# Substitution by substitution: a nanobody against an ABM domain-containing protein

Target, an ABM domain-containing protein: MIVDHLKPPYYAVIFTTIMGDNTKGYAETSKRIEALAKQQDGYLGLEFARNEIGITVSYWQSLEAIQNWKNNIEHTEARTLGREQWYKQYQLRICKVEREYGFKK

Starting nanobody, numbered sequentially along the chain: EVQLVESGGGLVQPGGSLRLSCAASGRTSSILALAWFRQAPGQEREFVAGIFPFTGLTLYADSVRGRFTNSRDNSKNTLYLQMNSLRAEDTAVYYCAARVLTTNLRIASPSAYDYWGQGTLVTVSS

The two are predicted to dock like this:
């Protein structure tokens, strides 16, 4: 589902990944973490797609909200496991969204 | 302050099984991660398995994945390592370790852990 009707400025966290050889538990944990993220103060939405690479974009009201989410204990444990086991490579980018526009039939 | 006491080590034949226990006491609510390490003579300490206390998520060294199972009984503050299909190269002193300080160090790094047990010897020999 595409996130729409946000009011700039807001923030986007772009998380781009390549999976490693051992992805045991990734799907279950990702669902748990996504559900937890939806309940964080300042959470605005999330979009995800995976083919050869995975891209998750989450949208946040403020940099403080992003920092609080980063410091969440469950998220911290999952992020550590990902670094140690699931991901071969990743890049994370924190972006300010100045403008948006969209189209819907 | 956290104290860790391992038990369950011993002599076992190749292909056999053994279950290690690590009893944690003291300020156990401050524990951020628990792990098993092992050390063979003349070798550095090697990560075996870890567990995160809040989520229950676990991870394993490649050399033991599929053979060892890490688990925790929160009501008894006890960490278990079930070791199956044991091999001669699993012979080592096994240590339980706890992290209580926040760090960017990897889970597999011995330096990431603040408290250590005394170790329990596991010998796999035919």
């Amino acid at each position: 589902m595409i996130v729409d009707h946000l009011k700039p400025p807001y923030y986007a966290v772009i998380f781009t990944t390549i999976m490693g050889d051992n992805t045991k538990g990734y799907a279950e944990t990702s669902k748990r973490i996504e559900a937890l993220a939806k309940q964080q103060d300042g959470y605005l939405g999330l979009e995800f797609a995976r083919n050869e690479i995975g891209i998750t974009v989450s949208y946040w009201q403020s940099l403080e909200a992003i920092q609080n989410w980063k410091n969440n204990i469950e998220h911290t444990e999952a992020r550590t496991l990902g670094r140690e086991q699931w991901y071969k490579q990743y890049q994370l980018r924190i972006c300010k969204v100045e403008r948006e526009y969209g189209f819907k039939k | 302050e956290v104290q860790l006491v391992e038990s369950g080590g011993g002599l076992v034949q190749p292909g056999g099984s053994l279950r290690l226990s690590c009893a944690a006491s003291g300020r156990t609510s401050s524990i951020l991660a628990l792990a098993w390490f092992r050390q063979a003579p003349g070798q550095e300490r090697e990560f075996v398995a870890g567990i995160f206390p809040f989520t229950g998520l676990t991870l394993y060294a490649d050399s033991v994945r599929g053979r060892f199972t890490n688990s925790r009984d929160n009501s008894k503050n006890t960490l278990y390592l079930q070791m199956n299909s044991l091999r001669a190269e699993d012979t080592a002193v096994y240590y339980c370790a706890a992290r209580v300080l926040t760090t960017n160090l990897r889970i597999a790094s011995p330096s990431a852990y603040d408290y250590w047990g005394q170790g329990t010897l596991v010998t796999v020999s035919s």

Every structure and effect here is a computed prediction, and no binding was measured.

## CDR2 and the neighbouring loops

Problem: Categorise the binder substitutions p.Phe52Lys + p.Phe54His + p.Ala108Arg: affinity-enhancing, affinity-reducing or affinity-neutral.

Solution: Strongly affinity-reducing, by prediction. In the starting binder, Phe52 rests on target Glu77 and Thr80, Phe54 on target Ile73, and Ala108 grazes target Glu84. The candidate finds no reliable pose, so these polar replacements may sacrifice useful aromatic packing.

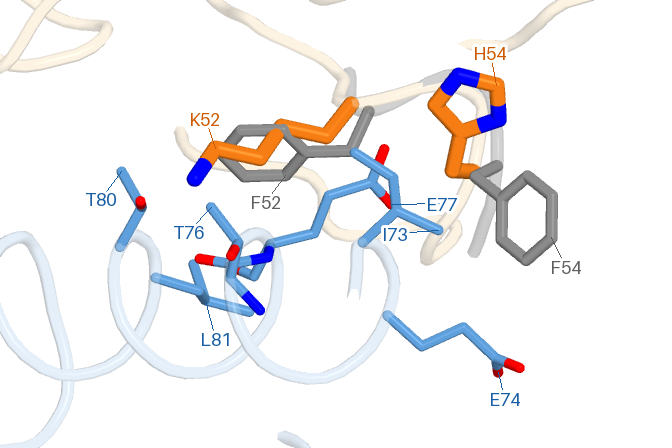
Binder p.Phe52Lys + p.Phe54His on the earlier pose, with old side chains gray, new ones orange, and target residues including Ile73, Glu77 and Thr80 blue. Only one of the repeated predictions is pictured each time, with dashes for its possible hydrogen bonds; only those that persist from model to model count as bonds in the text.

Problem: Evaluate the effect of p.Phe54Leu + p.Thr55Gly + p.Ala108Gln on affinity.

Solution: Predicted affinity falls sharply, and the pose becomes uncertain. Binder Thr55 hydrogen-bonds to target Glu77 through both side chain and backbone. Glycine has no hydroxyl to offer, though the other substitutions may also contribute.

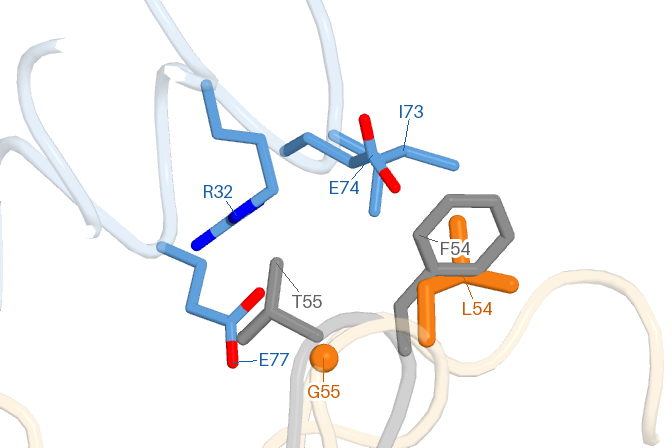
Binder p.Phe54Leu + p.Thr55Gly beside target Arg32, Ile73 and Glu77.

Problem: Does p.Leu32Tyr + p.Leu57Ile give stronger binding than the running best?

Solution: No, modelled binding is much weaker. Binder Leu32, in CDR1, only brushes target Glu77, while Leu57 nestles against target Thr29, Ala78 and Leu81. Without a dependable pose, neither substitution can be singled out.

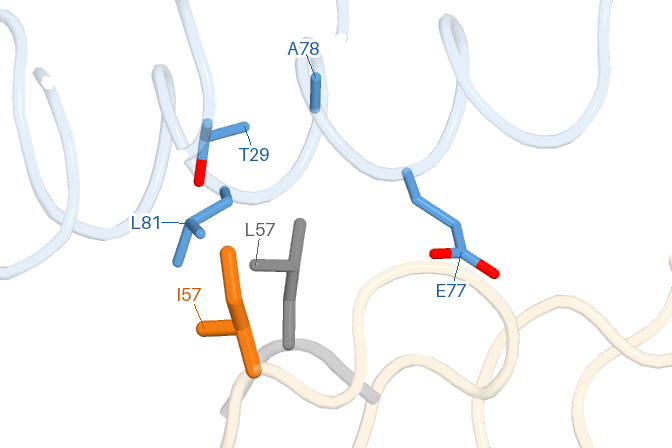
Binder p.Leu57Ile near target Thr29, Ala78 and Leu81.

Problem: How would you categorise p.Leu32Ser + p.Leu57Pro?

Solution: Strongly affinity-reducing in the model, with no settled pose. Proline restricts the backbone and may disturb binder position 57's fit against target Leu81.

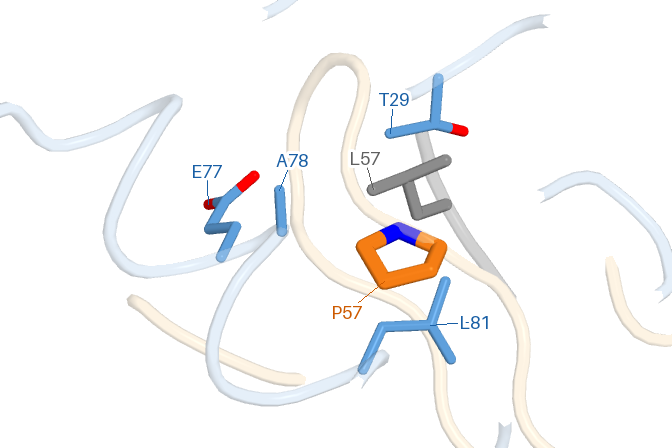
Binder p.Leu57Pro on the earlier pose, near target Thr29 and Leu81.

Problem: What does p.Ile31Thr + p.Leu32Tyr + p.Thr55Ser do to affinity?

Solution: Predicted affinity increases, making this the running best. Binder Ser55 keeps the hydrogen bonds to target Glu77 but gives up the one to target Arg32. Binder Thr31 and Tyr32 make no lasting contact.

The pose shifts. Binder Leu57 trades target Thr29 and Ala78 for Gly25, binder Leu101 and Thr103 reach target Ile73 and Asn71 respectively, and binder Ile107 loses its backbone bond to target Glu84. No single substitution can claim the gain.

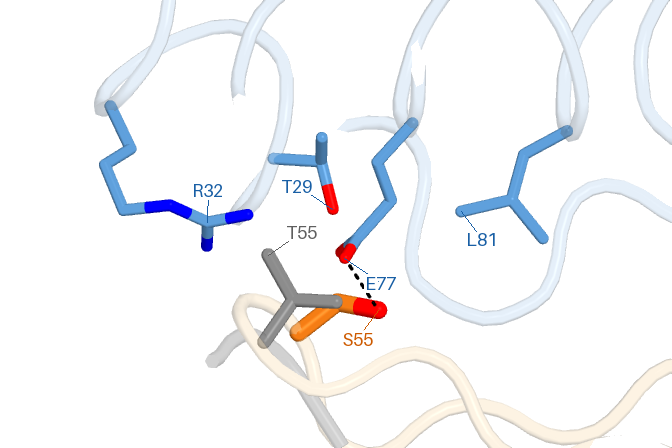
Binder p.Thr55Ser near target Arg32 and Glu77, with the old binder overlaid on the new pose.

## CDR3 alongside CDR2

Problem: Does p.Pro53Trp + p.Phe54Leu + p.Leu105Gly strengthen binding?

Solution: No, predicted binding weakens greatly, and no clear pose emerges. Binder Phe54 had covered target Ile73, Glu74 and Glu77, and Leu105 had leaned on target Thr80. Losing the phenyl ring while adding bulky tryptophan next door may spoil CDR2's fit.

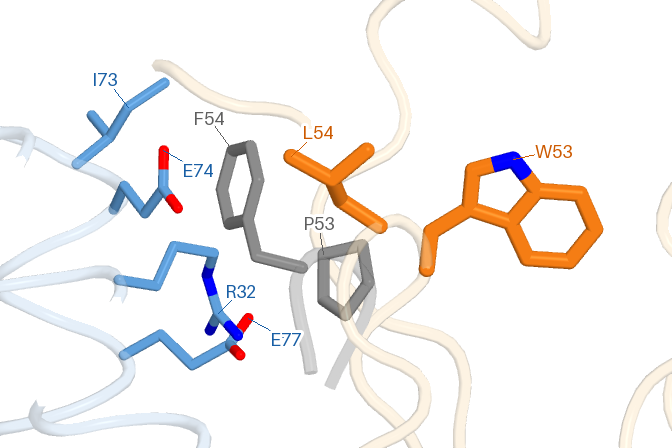
Binder p.Pro53Trp + p.Phe54Leu on the earlier pose, by target Ile73, Glu74 and Glu77.

Problem: Categorise p.Leu105Gly + p.Ile107Ser.

Solution: Strongly affinity-enhancing, by prediction, and the pair is carried forward. Both old side chains lay against target Thr80. Now binder Gly105 makes a backbone hydrogen bond to target Arg83, and Ser107 bonds to target Glu84 through backbone and side chain. This charged patch plausibly suits small residues that offer hydrogen bonds. Glycine at 105 is evidently tolerable, which points to CDR2 as the previous candidate's trouble.

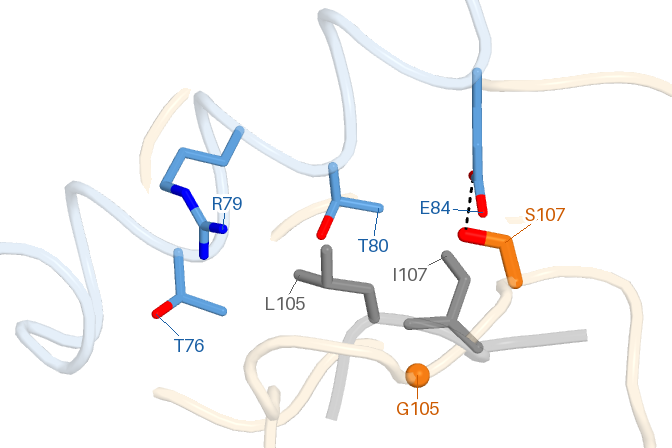
Binder p.Leu105Gly + p.Ile107Ser near target Thr80 and Glu84.

Problem: Evaluate the effect of p.Pro53Ala + p.Ser107Tyr.

Solution: Computed affinity drops steeply. Binder Ala53, like proline, hardly reaches target Glu77. Binder Tyr107 lies against target Thr80 and Glu84 and keeps the backbone bond, but serine's side-chain bond disappears, as does binder Gly105's bond to target Arg83. Extra bulk seems a poor substitute for a well-placed hydroxyl.

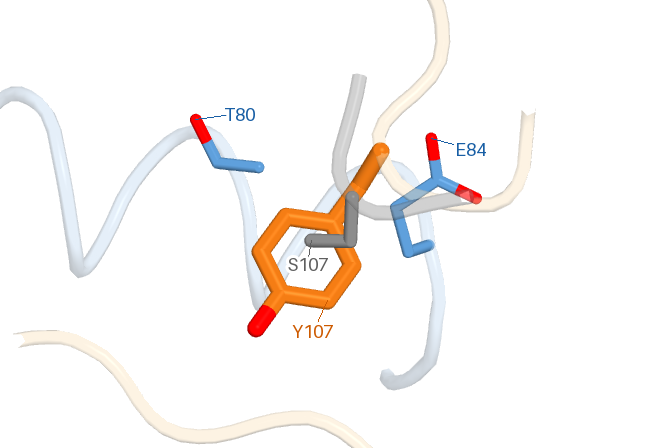
Binder p.Ser107Tyr beside target Thr80 and Glu84.

## Nonpolar side chains along the target helices

Problem: Does p.Phe52Pro + p.Leu57Ile + p.Leu59Lys outdo the running best?

Solution: No, binding is predicted to be far weaker, with no trustworthy pose. Binder Phe52 had spanned target Glu77, Thr80 and Leu81, while Leu57 met target Gly25 and Leu81, and Leu59 met target Gln85. Proline is unlikely to replace the ring's broad surface.

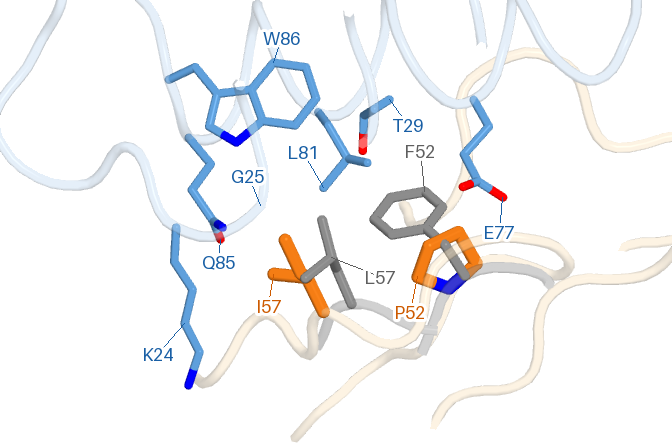
Binder p.Phe52Pro + p.Leu57Ile on the earlier pose, near target Gly25, Glu77 and Leu81.

Problem: Categorise p.Phe52Leu + p.Phe54Ile + p.Thr103Ile.

Solution: Strongly affinity-reducing in the model, which cannot place the binder reliably. Hydrophobicity alone may not replace the two flat rings, although the hydroxyl of binder Thr103, a residue hydrogen-bonded to target Asn71, is removed too.

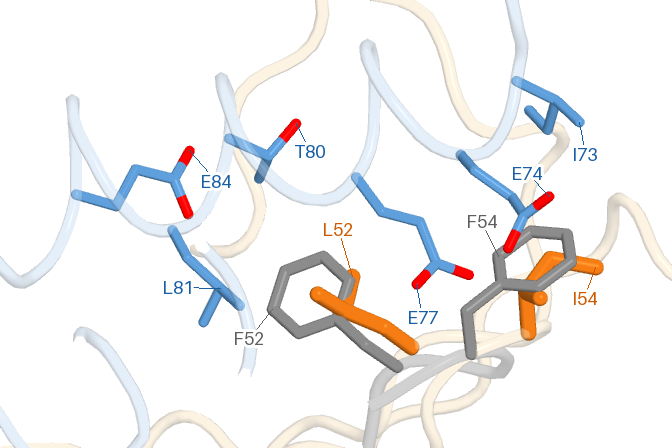
Binder p.Phe52Leu + p.Phe54Ile facing target Ile73, Glu77 and Leu81.

Problem: How does p.Leu101Ala + p.Thr103Asn affect affinity?

Solution: Predicted affinity decreases greatly. Binder Ala101 loses leucine's hold on target Ile73 and Glu77. The pose shifts, and binder Asn103 leaves target Lys70 and Asn71 to hydrogen-bond with target Thr80 and Arg83. Those new bonds apparently cannot offset the lost contacts.

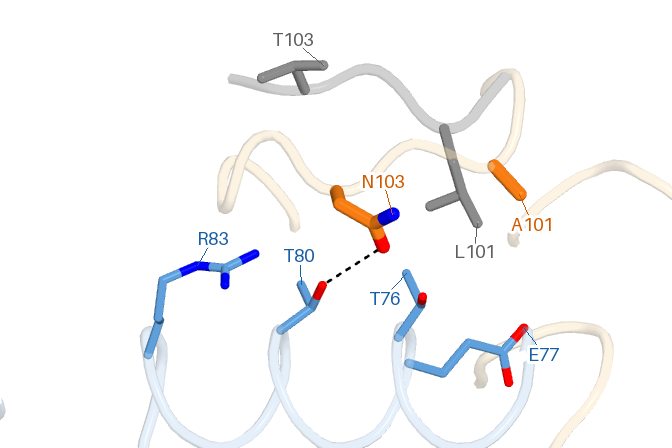
Binder p.Leu101Ala + p.Thr103Asn near target Thr76, Thr80 and Arg83, with the old binder overlaid on the new pose.

Problem: Does p.Pro53Leu + p.Leu57Ile + p.Val100Gly bring stronger binding?

Solution: Yes, modelled binding strengthens, and this becomes the running best. Binder Leu53 gains a backbone hydrogen bond to target Glu77, plausibly through the amide hydrogen that proline lacks, though alanine made no such bond earlier. Binder Ile57 keeps target Leu81 but releases Gly25, and position 100 still makes no stable contact.

Binder Tyr32 now settles onto target Ile73, Thr76 and Glu77, while binder Gly105 loses its bond to target Arg83. Tyr32 and Ile57 fared badly together in the starting design, so their value appears to depend on their surroundings.

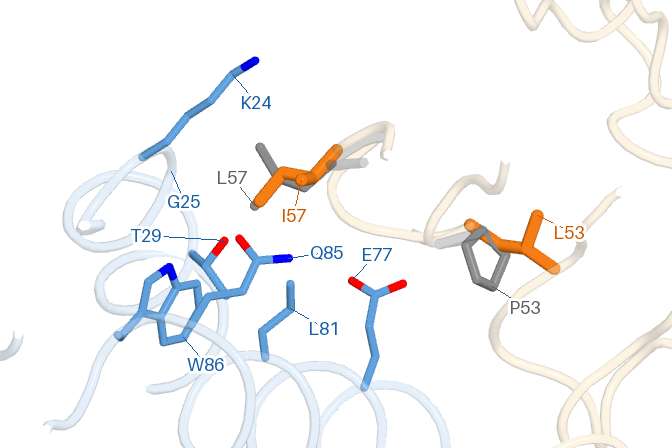
Binder p.Pro53Leu + p.Leu57Ile near target Gly25, Glu77 and Leu81.

Problem: Categorise p.Leu53Arg + p.Phe54Lys + p.Arg99Ser.

Solution: Strongly affinity-reducing, by prediction, with the pose unresolved. Binder Arg99 had formed a salt bridge with target Glu84, despite the like charge of target Arg83 nearby. Adding positive charge near target Glu77 apparently fails to repay losing that bridge and binder Phe54.

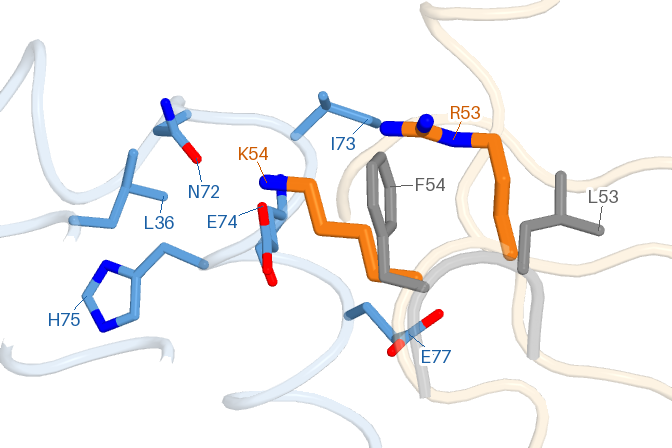
Binder p.Leu53Arg + p.Phe54Lys on the earlier pose, beside target Ile73, Glu74 and Glu77.

## CDR1 and the surrounding contacts

Problem: Evaluate p.Tyr32Leu + p.Phe52Val + p.Leu101Gly.

Solution: Computed affinity falls heavily, and no convincing pose remains. All three binder side chains shrink, probably stripping cover from target Ile73, Thr76, Thr80 and Leu81. Leucine also cannot reproduce binder Tyr32's hydrogen bond to target Thr80.

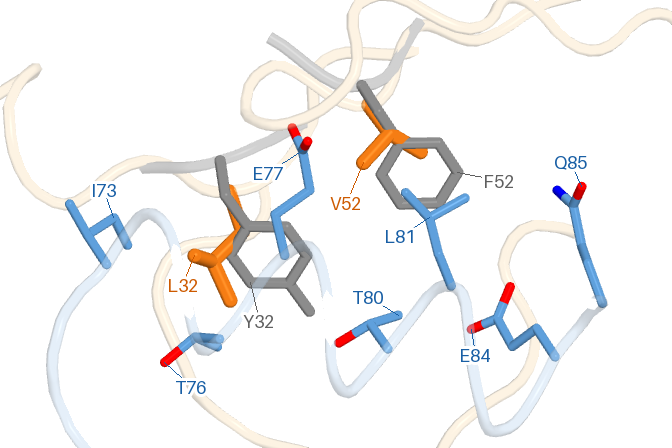
Binder p.Tyr32Leu + p.Phe52Val on the earlier pose, facing target Ile73, Thr80 and Leu81.

Problem: Does p.Ser30Arg + p.Tyr32Asn + p.Ser55Val improve binding?

Solution: No, predicted binding is much weaker, and the binder's placement is uncertain. Binder Ser30 only skimmed target Ile73, so the likelier costs are losing binder Tyr32's ring and Ser55's hydroxyl, a natural partner for target Glu77.

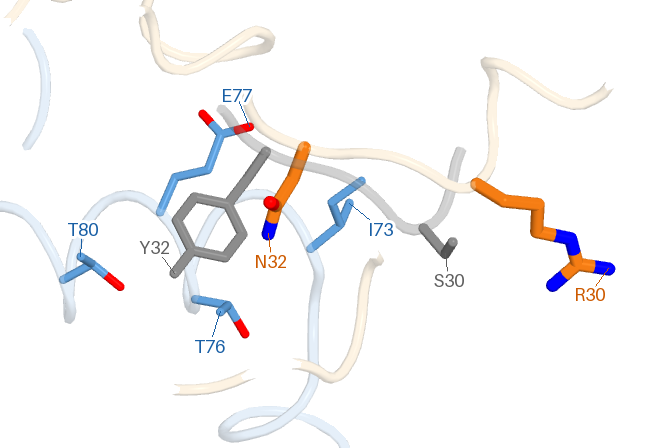
Binder p.Ser30Arg + p.Tyr32Asn near target Ile73, Thr76 and Thr80.

Problem: Categorise p.Arg99Asn + p.Leu101Ala + p.Ser107Ile.

Solution: Strongly affinity-reducing in the model. Binder Asn99 loses the salt bridge to target Glu84, and Ala101 no longer reaches target Ile73 or Thr76. Binder Ile107 rests on target Glu84 and keeps the backbone bond, but lacks serine's hydroxyl. Any of these losses could matter.

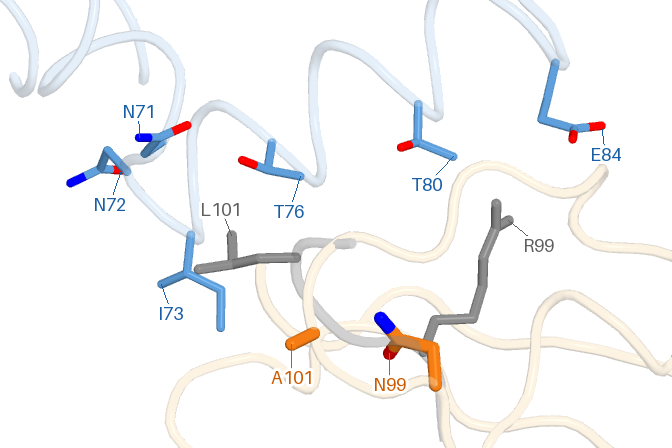
Binder p.Arg99Asn + p.Leu101Ala near target Ile73, Thr76 and Glu84.

Problem: What is the effect of p.Tyr32Asp + p.Ile57Pro + p.Arg106Ile?

Solution: Predicted affinity plunges, leaving no firm pose. Binder Arg106 scarcely met target Glu84. More plausibly, aspartate removes binder Tyr32's ring and risks repelling target Glu77, while proline may strain CDR2.

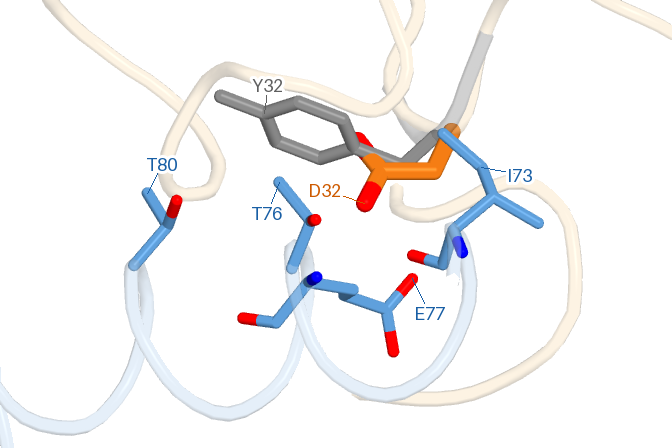
Binder p.Tyr32Asp on the earlier pose, near target Thr76, Glu77 and Thr80.

Problem: Does p.Ser55Asn + p.Ile57Val + p.Leu59Ala bind more strongly than the running best?

Solution: No, modelled binding weakens greatly, with no secure pose. Asparagine may not match binder Ser55's hydrogen-bond geometry at target Glu77, and the shorter side chains at 57 and 59 may pull back from target Leu81 and Gln85.

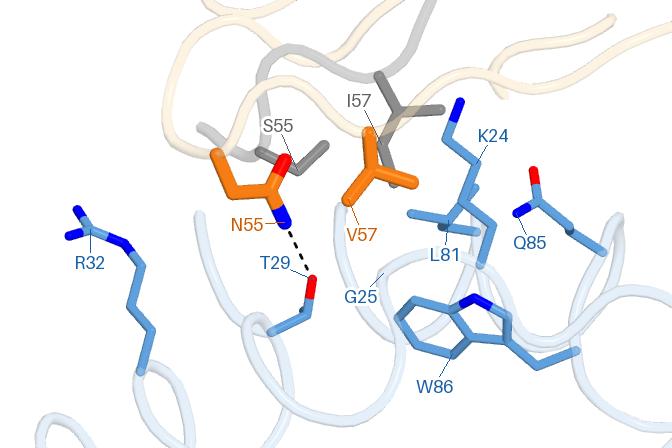
Binder p.Ser55Asn + p.Ile57Val near target Thr29, Arg32 and Leu81.

Problem: Categorise p.Ser55Trp + p.Ile57Met + p.Leu101Val.

Solution: Strongly affinity-reducing, by prediction. Binder Met57 and Val101 keep their predecessors' contacts, and Trp55 spreads over target Thr29, Arg32, Ile33, Glu77 and Leu81. Serine's side-chain bond to target Glu77 is lost, but the contacts alone hardly explain so large a drop.

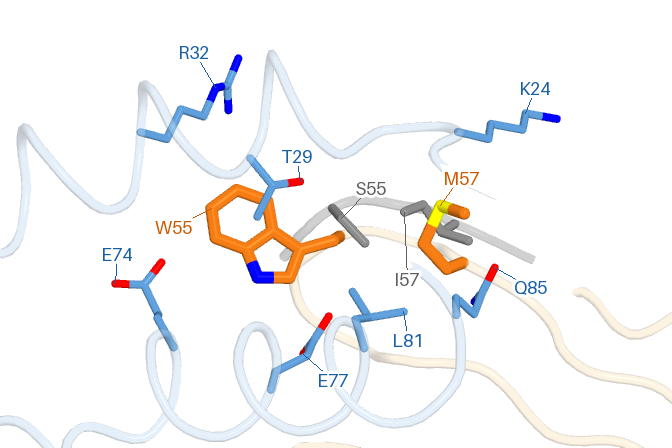
Binder p.Ser55Trp + p.Ile57Met among target Thr29, Arg32, Glu77 and Leu81.

## The whole interface

The best design combines p.Ile31Thr + p.Leu32Tyr + p.Pro53Leu + p.Thr55Ser + p.Leu57Ile + p.Val100Gly + p.Leu105Gly + p.Ile107Ser. It is predicted to bind far better than the starting nanobody, with a confidently modelled interface.

Its sequence: EVQLVESGGGLVQPGGSLRLSCAASGRTSSTYALAWFRQAPGQEREFVAGIFLFSGITLYADSVRGRFTNSRDNSKNTLYLQMNSLRAEDTAVYYCAARGLTTNGRSASPSAYDYWGQGTLVTVSS

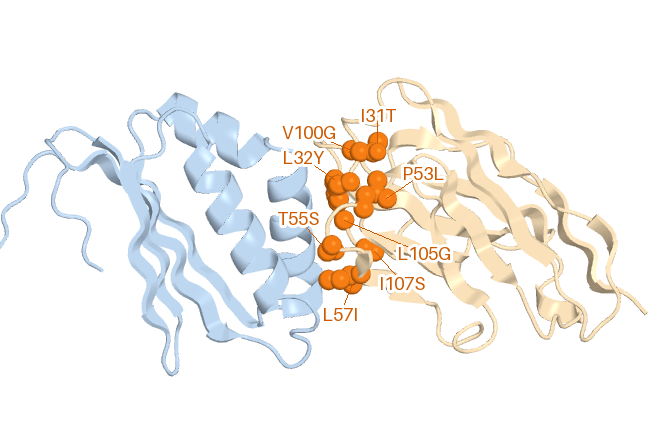
The final complex, with the target pale blue, the binder pale orange, and side chains that differ from the start as orange spheres.

Because the substitutions came in groups, preferences at individual positions are inferences. The predictions favor aromatic side chains at binder positions 32, 52 and 54, covering the target helix from Ile73 to Leu81, with Tyr32 also hydrogen-bonding to target Thr80. Binder Leu101 and Ile57 add aliphatic packing at either end.

They also favor polar partners for two target glutamates. Target Glu77 takes hydrogen bonds from the backbone of binder residues 53 to 55 and the hydroxyl of Ser55. Target Glu84 pairs with binder Arg99 and the small, polar Ser107, with Gly105 nearby in the loop.

The predictions argue against replacing the aromatic rings with smaller or charged side chains, shortening binder Leu101, putting proline at 52 or 57, or exchanging the serines at 55 and 107 for bulkier residues, even when these touch more of the target.